A strand in which charged and greasy side chains sit side by side poses a mixed problem: a binder must cover the hydrophobic surface while accommodating the charges and exposed backbone. Here a nanobody faces such a site on the PLAT domain of chloroplastic lipoxygenase 3 from Arabidopsis thaliana. All structures, and every verdict on whether binding rises, falls or holds, are computed rather than measured.

Target: VRAVVTVRNKNKEDLKETLVKHLDAFADKIGRNIVLELISTQLDPKTKLPKKSNAAVLKDWSKKSKTKAERVHYTAEFTVDAAFGSPGAITVMNKHQKEFFLESITIEGFALGPVHFPCNSWVQSQKDHPDKRIFFT

Starting nanobody: QWQLVESGGGLVQAGGSLRLSCTASGFTGRLFSMGWYRQTAGNEREWVAFIFAGNIPLYADSVEGRFTISRDNAKNTVYLQMNSLKPEDTAVYYCAASRRRLTTFRDFEYWGQGTPVTVSS

Backbone model:
Amino acid sequence: VRAVVTVRNKNKEDLKETLVKHLDAFADKIGRNIVLELISTQLDPKTKLPKKSNAAVLKDWSKKSKTKAERVHYTAEFTVDAAFGSPGAITVMNKHQKEFFLESITIEGFALGPVHFPCNSWVQSQKDHPDKRIFFT
Amino acid sequence: QWQLVESGGGLVQAGGSLRLSCTASGFTGRLFSMGWYRQTAGNEREWVAFIFAGNIPLYADSVEGRFTISRDNAKNTVYLQMNSLKPEDTAVYYCAASRRRLTTFRDFEYWGQGTPVTVSS
């Protein structure tokens, strides 16, 4: 199961050291420092908690836009068993020291088709916000 | 006028238990999302527990295994059973709700007044 993750360079006045000036270096650091985990809508019968995927790290970034508002696309690979069911949430941990804008995540490879998480949020560093961010479908 | 009313807070010894409740009243339409946050002095509110996609519970890592969230839709009430309490669980606990499905925990529209919980060592 594969995630396609879109990170967007948003022009904010508060970001003097913008991603635009060092986009390739920032994109590479983001891809090594963002960890995802899928959360199922099915409960584990022993624990009564939702099933979770392995931790997946972003990789294989590319650019799609030639405009000033650039998007970078990453992939991540998940291993889920047949009993995982449908994903309902995704956790995002930002190990990088600076926040980034997460536009969307689309999960491909489930039998019922792609699963989309709109996100559209800044994701702070775990240094500033130690709790994982959680997004829903 | 809508209300979110928390109850169940108080003083408890480490290792003890408390059960919080939050009852929603006066809302027009359905509340799709309810959960619990907590806040210590000088810090931002942190997420504790949330019910999504029917009755699927989610917990912050710091409380998973110790806290249990449940919901009684007939009473518009959400509960937080807090077991094995630690001094670091000391905080004001807030109920939060939304009439819309959330994209993330930070999109809650409605907040209760808070109920203080103190865990002594």

Numbering runs sequentially along each chain, not by an antibody scheme. Residues are the nanobody's unless marked as the target's.

## Round 1

Does predicted binding survive F52L, F105I and R106Q intact?

Result: No, it weakens. In CDR2, L52 keeps target F136 but loses target G88 and A89. New CDR3 hydrogen bonds, from I105 and Q106 to target I134 and R133, apparently do not compensate. The start remains the running best.

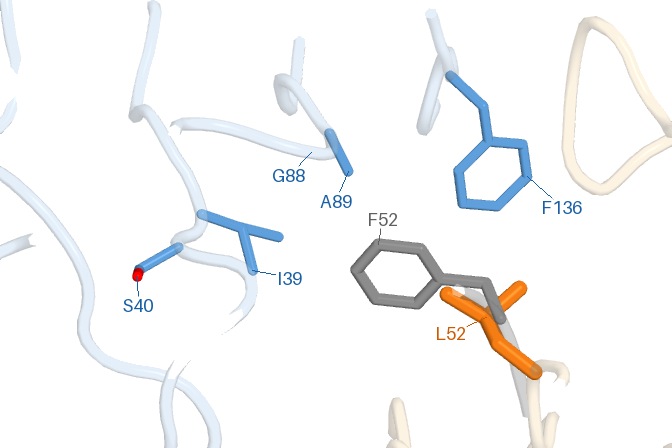
F52L near target G88, A89 and F136, with the old side chain gray, the new one orange and target residues blue. Each close-up shows one of several predicted models, with close polar atoms joined by dashes; the discussion ignores those that don't recur across predictions.

## Round 2

Claim: the T104S variant and the running best are predicted to bind about equally. True or false?

Result: False; the variant is predicted to bind better and is carried forward. This CDR3 residue sheds a methyl but keeps its hydroxyl, still hydrogen-bonding to target R133 and the I134 backbone. F105 gains contact with target R133, though the contacts barely explain the improvement.

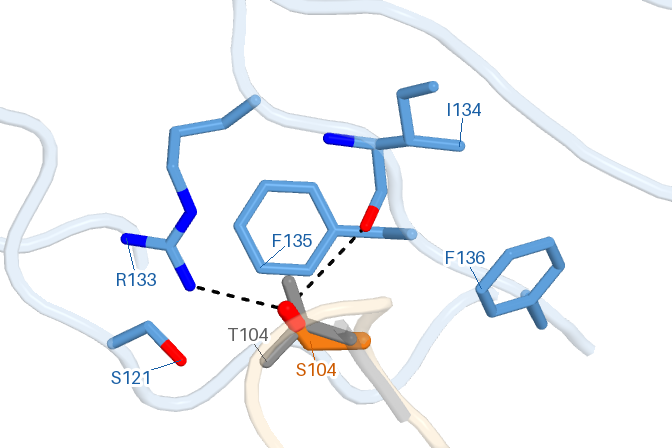
T104S beside target R133, I134 and F135.

## Round 3

If I introduce I56V, P57L and F105L, does predicted binding go down?

Result: Yes, it drops. In CDR2, the shorter V56 trades target L43 and P50 for G88, while residue 57 moves from target P50 to L43. L105 loses target R133. Thinner hydrophobic coverage may be the cost.

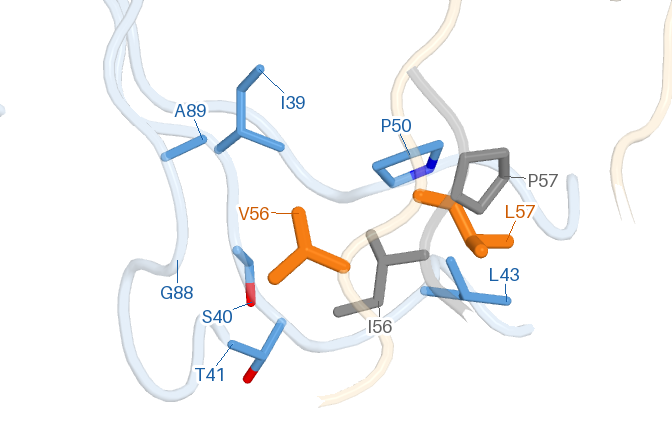
I56V and P57L near target T41, L43, P50 and G88.

## Round 4

Does predicted binding survive S33A, F105L and F108L intact?

Result: Yes, about intact, and the running best stays. Residues 33 in CDR1 and 108 in CDR3 have no lasting target contact before or after. L105 loses target R133 but still covers target I134 and F136, suggesting that leucine can stand in for the ring.

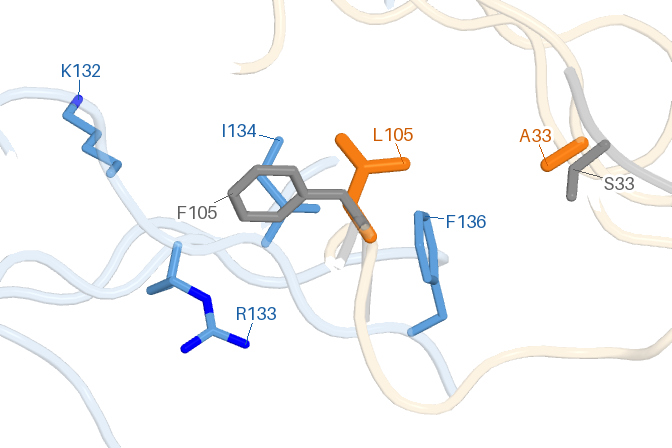
F105L and S33A, with target R133, I134 and F136.

## Round 5

Claim: the variant with S33A, P57L and L102I matches the running best in predicted binding. True or false?

Result: False; it is predicted to bind better, and all three mutations are kept. The pose shifts, and L57 reaches target L43 as well as P50, plausibly improving hydrophobic coverage. In CDR3, residue 102 moves from target F136 to I134, while A33 stays out of contact. No single mutation can take the credit.

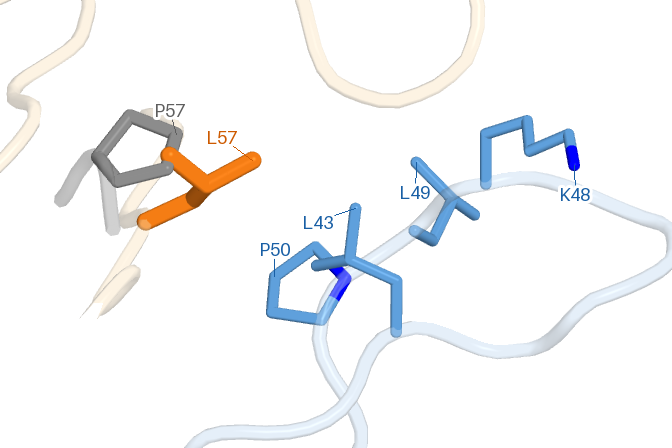
P57L beside target L43 and P50.

## Round 6

If I introduce I102G, T103G and S104T, does predicted binding go down?

Result: Yes, it drops. G102 has no side chain to rest on target I134. G103 exchanges threonine's hydrogen bonds to target R133 and I134 for backbone pairing with target F136, and T104 takes over those partners. Lost packing and a floppier CDR3 are plausible costs.

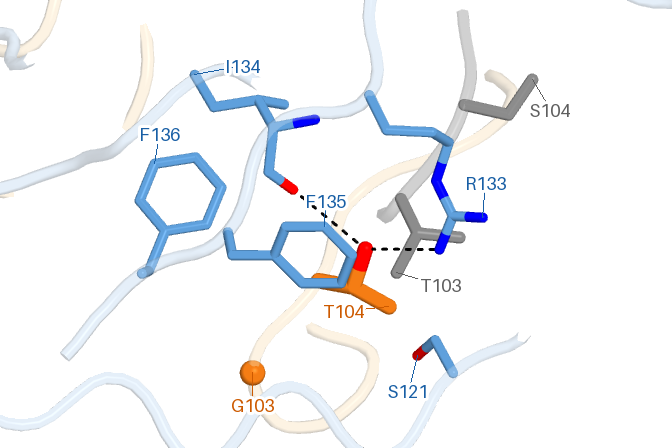
S104T and T103G along target R133 to F136, with the old binder laid onto the new pose.

## Round 7

Does predicted binding survive F32Y, I102V and T103Q intact?

Result: No, it weakens sharply. Y32 in CDR1 still meets target F136, and Q103 adds a hydrogen bond to target S121. However, the smaller V102 only grazes target I134, and S104 loses target H129 and R133, suggesting a poorly seated loop.

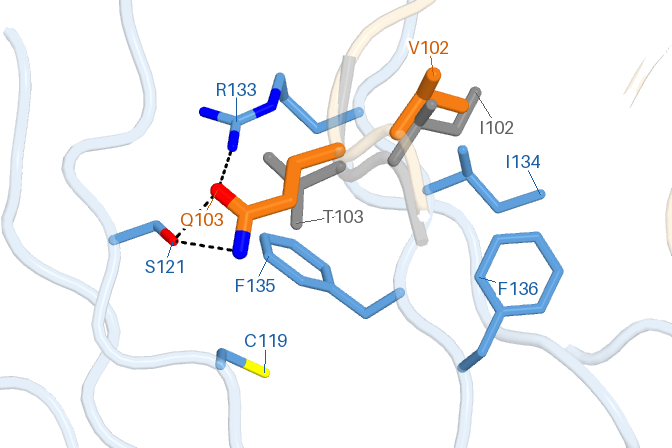
T103Q and I102V near target S121, R133 and I134.

## Round 8

Claim: I102G, T103A and S104T leave predicted binding about equal to that of the running best. True or false?

Result: False; the variant is predicted to bind far worse. G102 loses target I134. A103, lacking a hydroxyl, leaves target R133 for P118 and F136, and residue 104 gives up its hydrogen bond to target H129. Losing packing and polar anchors together probably hurts.

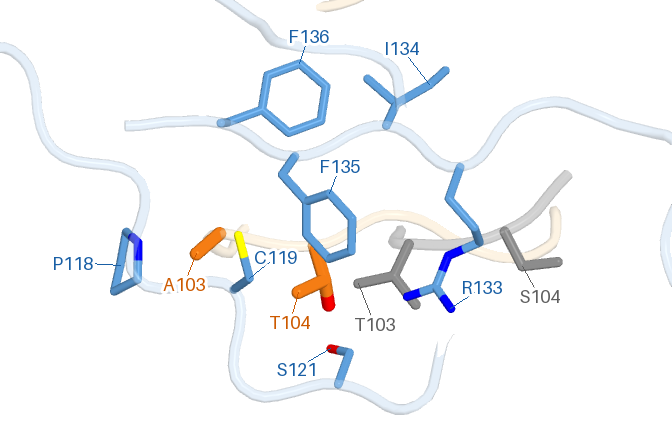
T103A and S104T near target P118, C119 and F135, with the old binder laid onto the new pose.

## Round 9

So if I introduce I102G, T103G and F105L, does predicted binding go down?

Result: Yes, steeply. In a shifted pose, G102, G103 and L105 pair with the target backbone at T137, F136 and I134. That apparently cannot replace the packing of I102 and T103 against target I134 and F135, and flexible glycines cost more to hold still.

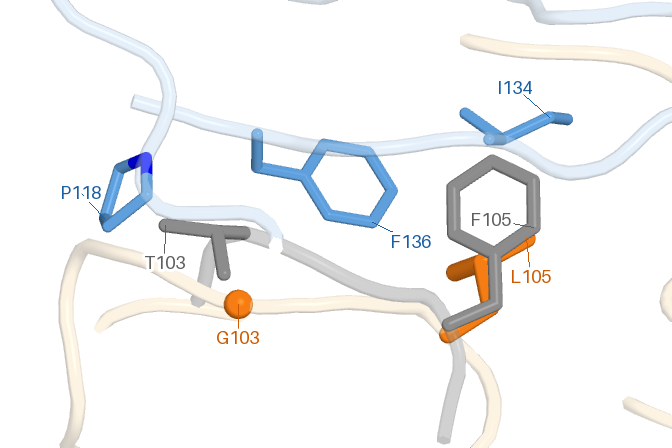
T103G and F105L near target P118, I134 and F136, with the old binder laid onto the new pose.

## Round 10

Does predicted binding survive F52L, R101W and F105R intact?

Result: No, it weakens greatly. In the running best, F52 and F105 cover target I134, while R101 in CDR3 hydrogen-bonds to the backbone of target T137. The variant cannot be placed reliably, so contacts cannot explain the drop.

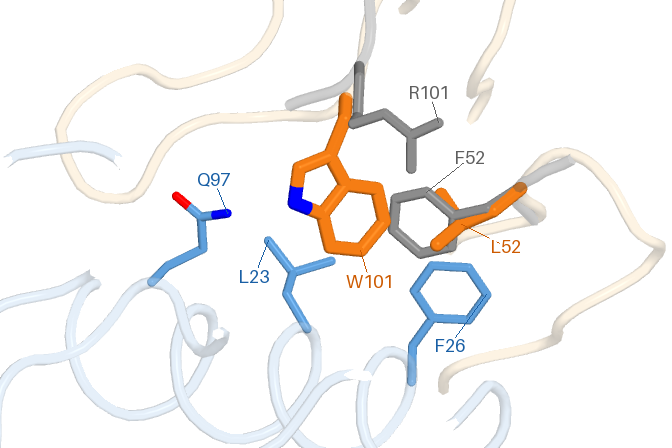
R101W and F52L with target L23, F26 and Q97, the old binder laid onto the new pose.

## Round 11

Claim: the variant with F32M, L57V and F105E is predicted to bind about as well as the running best. True or false?

Result: False; predicted binding is worse. The pose shifts, M32 loses target F136, and the shorter V57 loses target L43. E105 forms a salt bridge with target R133, but the lost hydrophobic contact seems to outweigh it.

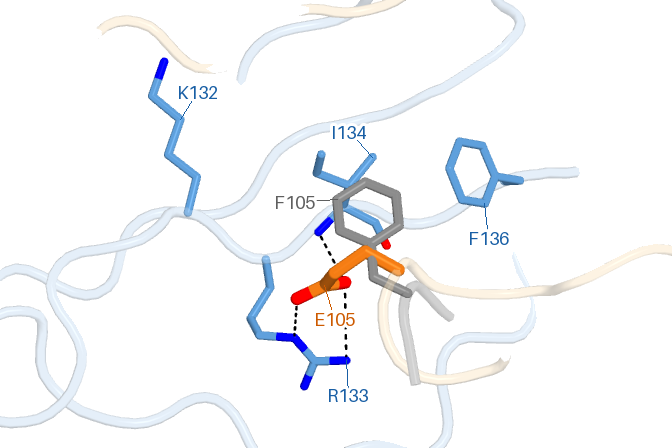
F105E beside target R133 and I134, with the old binder laid onto the new pose.

## Round 12

If I introduce F105L alone, does predicted binding go down?

Result: No, it holds about steady, and the running best stays. F105 rests against target D131 and I134, whereas L105 only brushes target K132 and I134. R106 gains a salt bridge to target D131, which may compensate. The ring appears dispensable.

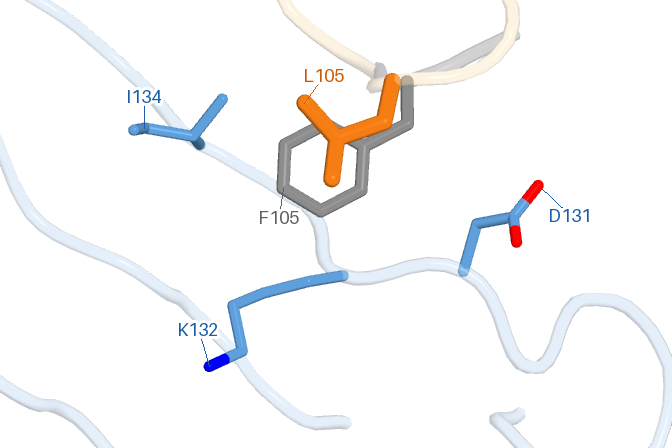
F105L near target D131, K132 and I134.

## Round 13

Does predicted binding survive N55Q, L58Y and F105Q intact?

Result: Yes, and it improves, giving a new running best with a shifted pose. In CDR2, Y58 keeps leucine's contacts with target I39 and I134, extends over target G88, A89 and F136, and hydrogen-bonds to that glycine's backbone. Q105 adds hydrogen bonds to target R133 and the I134 backbone, while residue 55 loses its faint touch on target T41. The broader ring and the amide could both contribute.

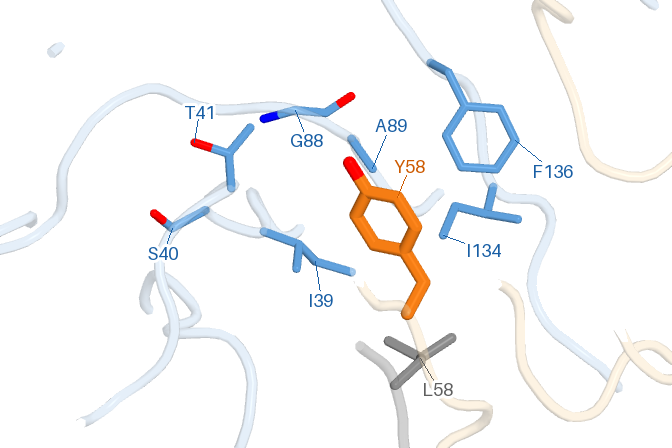
L58Y among target I39, G88, A89, I134 and F136.

## Round 14

Claim: the variant with Y58W, Y59W and S104Y roughly equals the running best in predicted binding. True or false?

Result: False; it is predicted to bind far worse. Beforehand, Y58 fills the patch around target A89, Y59 covers target L49 and P50, and S104 hydrogen-bonds to target R133. Bulkier side chains may not fit, but without a trustworthy pose this is conjecture.

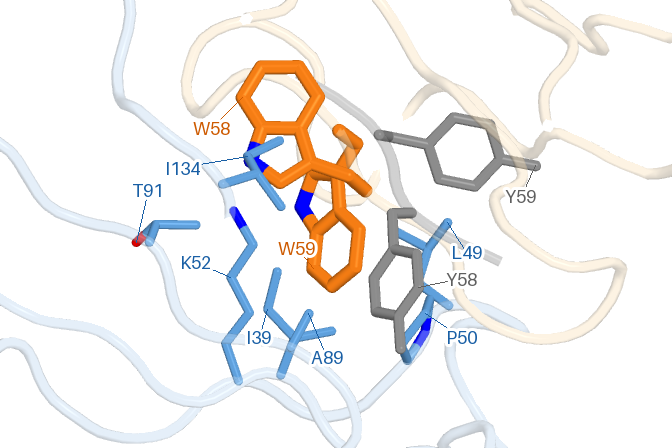
Y58W and Y59W with target I39, L49, P50 and I134.

## Round 15

So if I introduce Y59I, does predicted binding go down?

Result: Yes, slightly. This CDR2 tyrosine lies across target L49 and P50, whereas isoleucine scarcely reaches the former. A broad ring seems to suit this nonpolar loop surface a little better.

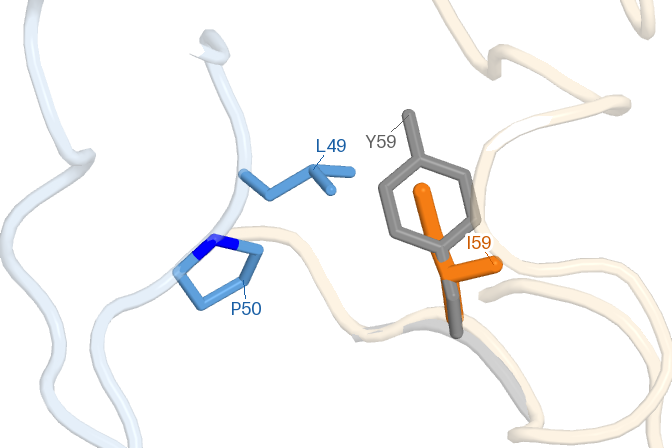
Y59I beside target L49 and P50.

## Round 16

Does predicted binding survive Y58F, T103S and S104T intact?

Result: Yes, about intact, and the running best stays. F58 covers the same patch without the hydrogen bond to target G88, suggesting that the ring matters more than its hydroxyl. S103 loses target P118 but keeps its backbone pairing. T104 adds a hydrogen bond to the backbone of target I134, which could mask small losses.

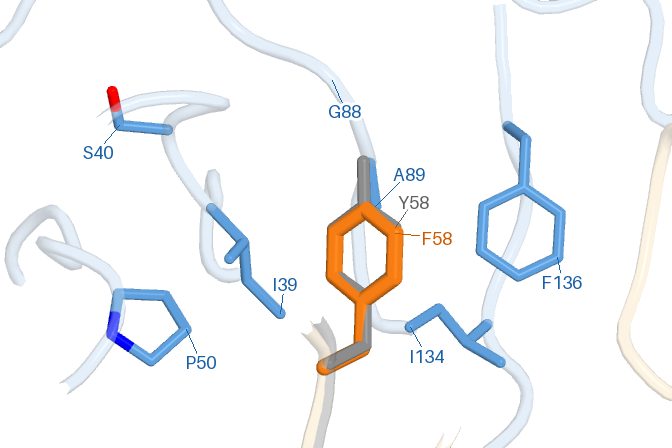
Y58F among target I39, G88, A89 and F136.

## Round 17

Claim: I102Q, Q105L and F108A leave predicted binding about level with the running best. True or false?

Result: False; the variant is predicted to bind far worse. The pose shifts, polar Q102 only skims target F136 where isoleucine packs, and L105 loses glutamine's hydrogen bonds to target R133 and I134. Leucine is tolerated there earlier, so the other mutations may matter more. Residue 108 stays off the target, but alanine might undermine the loop.

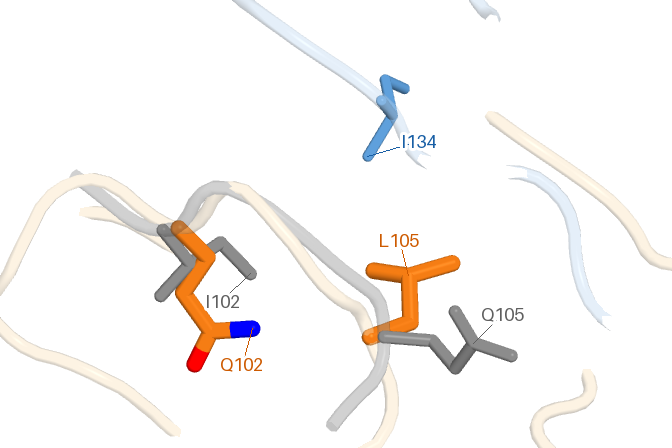
Q105L and I102Q near target I134, with the old binder laid onto the new pose.

## Round 18

If I introduce I56R, Y58L and R106D, does predicted binding go down?

Result: Yes, it drops. D106 turns a like-charge encounter with target R133 into a salt bridge, and R56 hydrogen-bonds to the backbone of target G88. L58 loses both packing and hydrogen bonding there. The missing ring may outweigh the gains, though either new charge could also hurt.

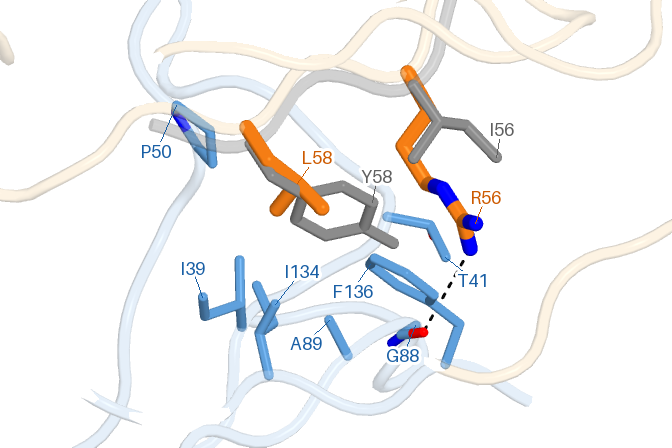
Y58L and I56R near target I39, T41 and G88.

## What this target wants

The overall best is the round 13 design, predicted to bind far better than the start. It carries S33A, N55Q, P57L, L58Y, L102I, T104S and F105Q.

Final nanobody: QWQLVESGGGLVQAGGSLRLSCTASGFTGRLFAMGWYRQTAGNEREWVAFIFAGQILYYADSVEGRFTISRDNAKNTVYLQMNSLKPEDTAVYYCAASRRRITSQRDFEYWGQGTPVTVSS

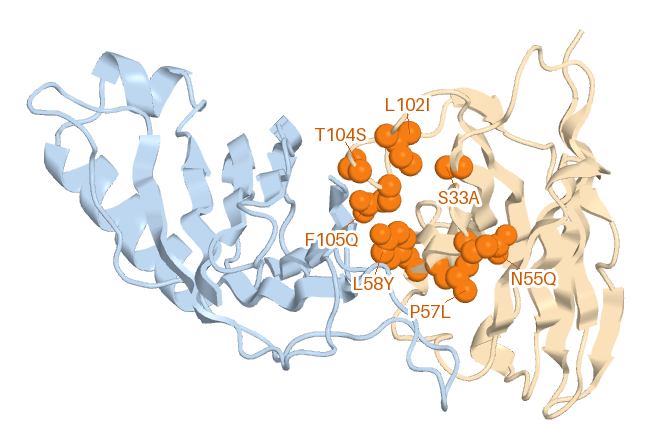
The final complex, with the target pale blue, the binder pale orange and side chains that differ from the start as orange spheres.

The predictions favor a hydrophobic CDR2. Tyrosine or phenylalanine at 58 spans target I39, G88, A89, I134 and F136, supported by F50, F52 and framework W47. I56, L57 and Y59 cover the target loop from T41 to P50. Framework D61 and E64 add salt bridges to target lysines, though these go untested.

In CDR3, they favor isoleucine at 102 and small hydroxyl residues at 103 and 104, lying along target R133 to F136 with backbone pairing. Position 105 is more permissive, with glutamine offering hydrogen bonds to that strand.

They disfavor combinations that shrink 102 or make it polar, put glycines in this stretch of CDR3, trim the CDR2 hydrophobes, or enlarge 58, 59 and 104 together. Most of this evidence comes from grouped mutations, in which a new salt bridge to target R133 does not rescue predicted binding when packing is lost elsewhere.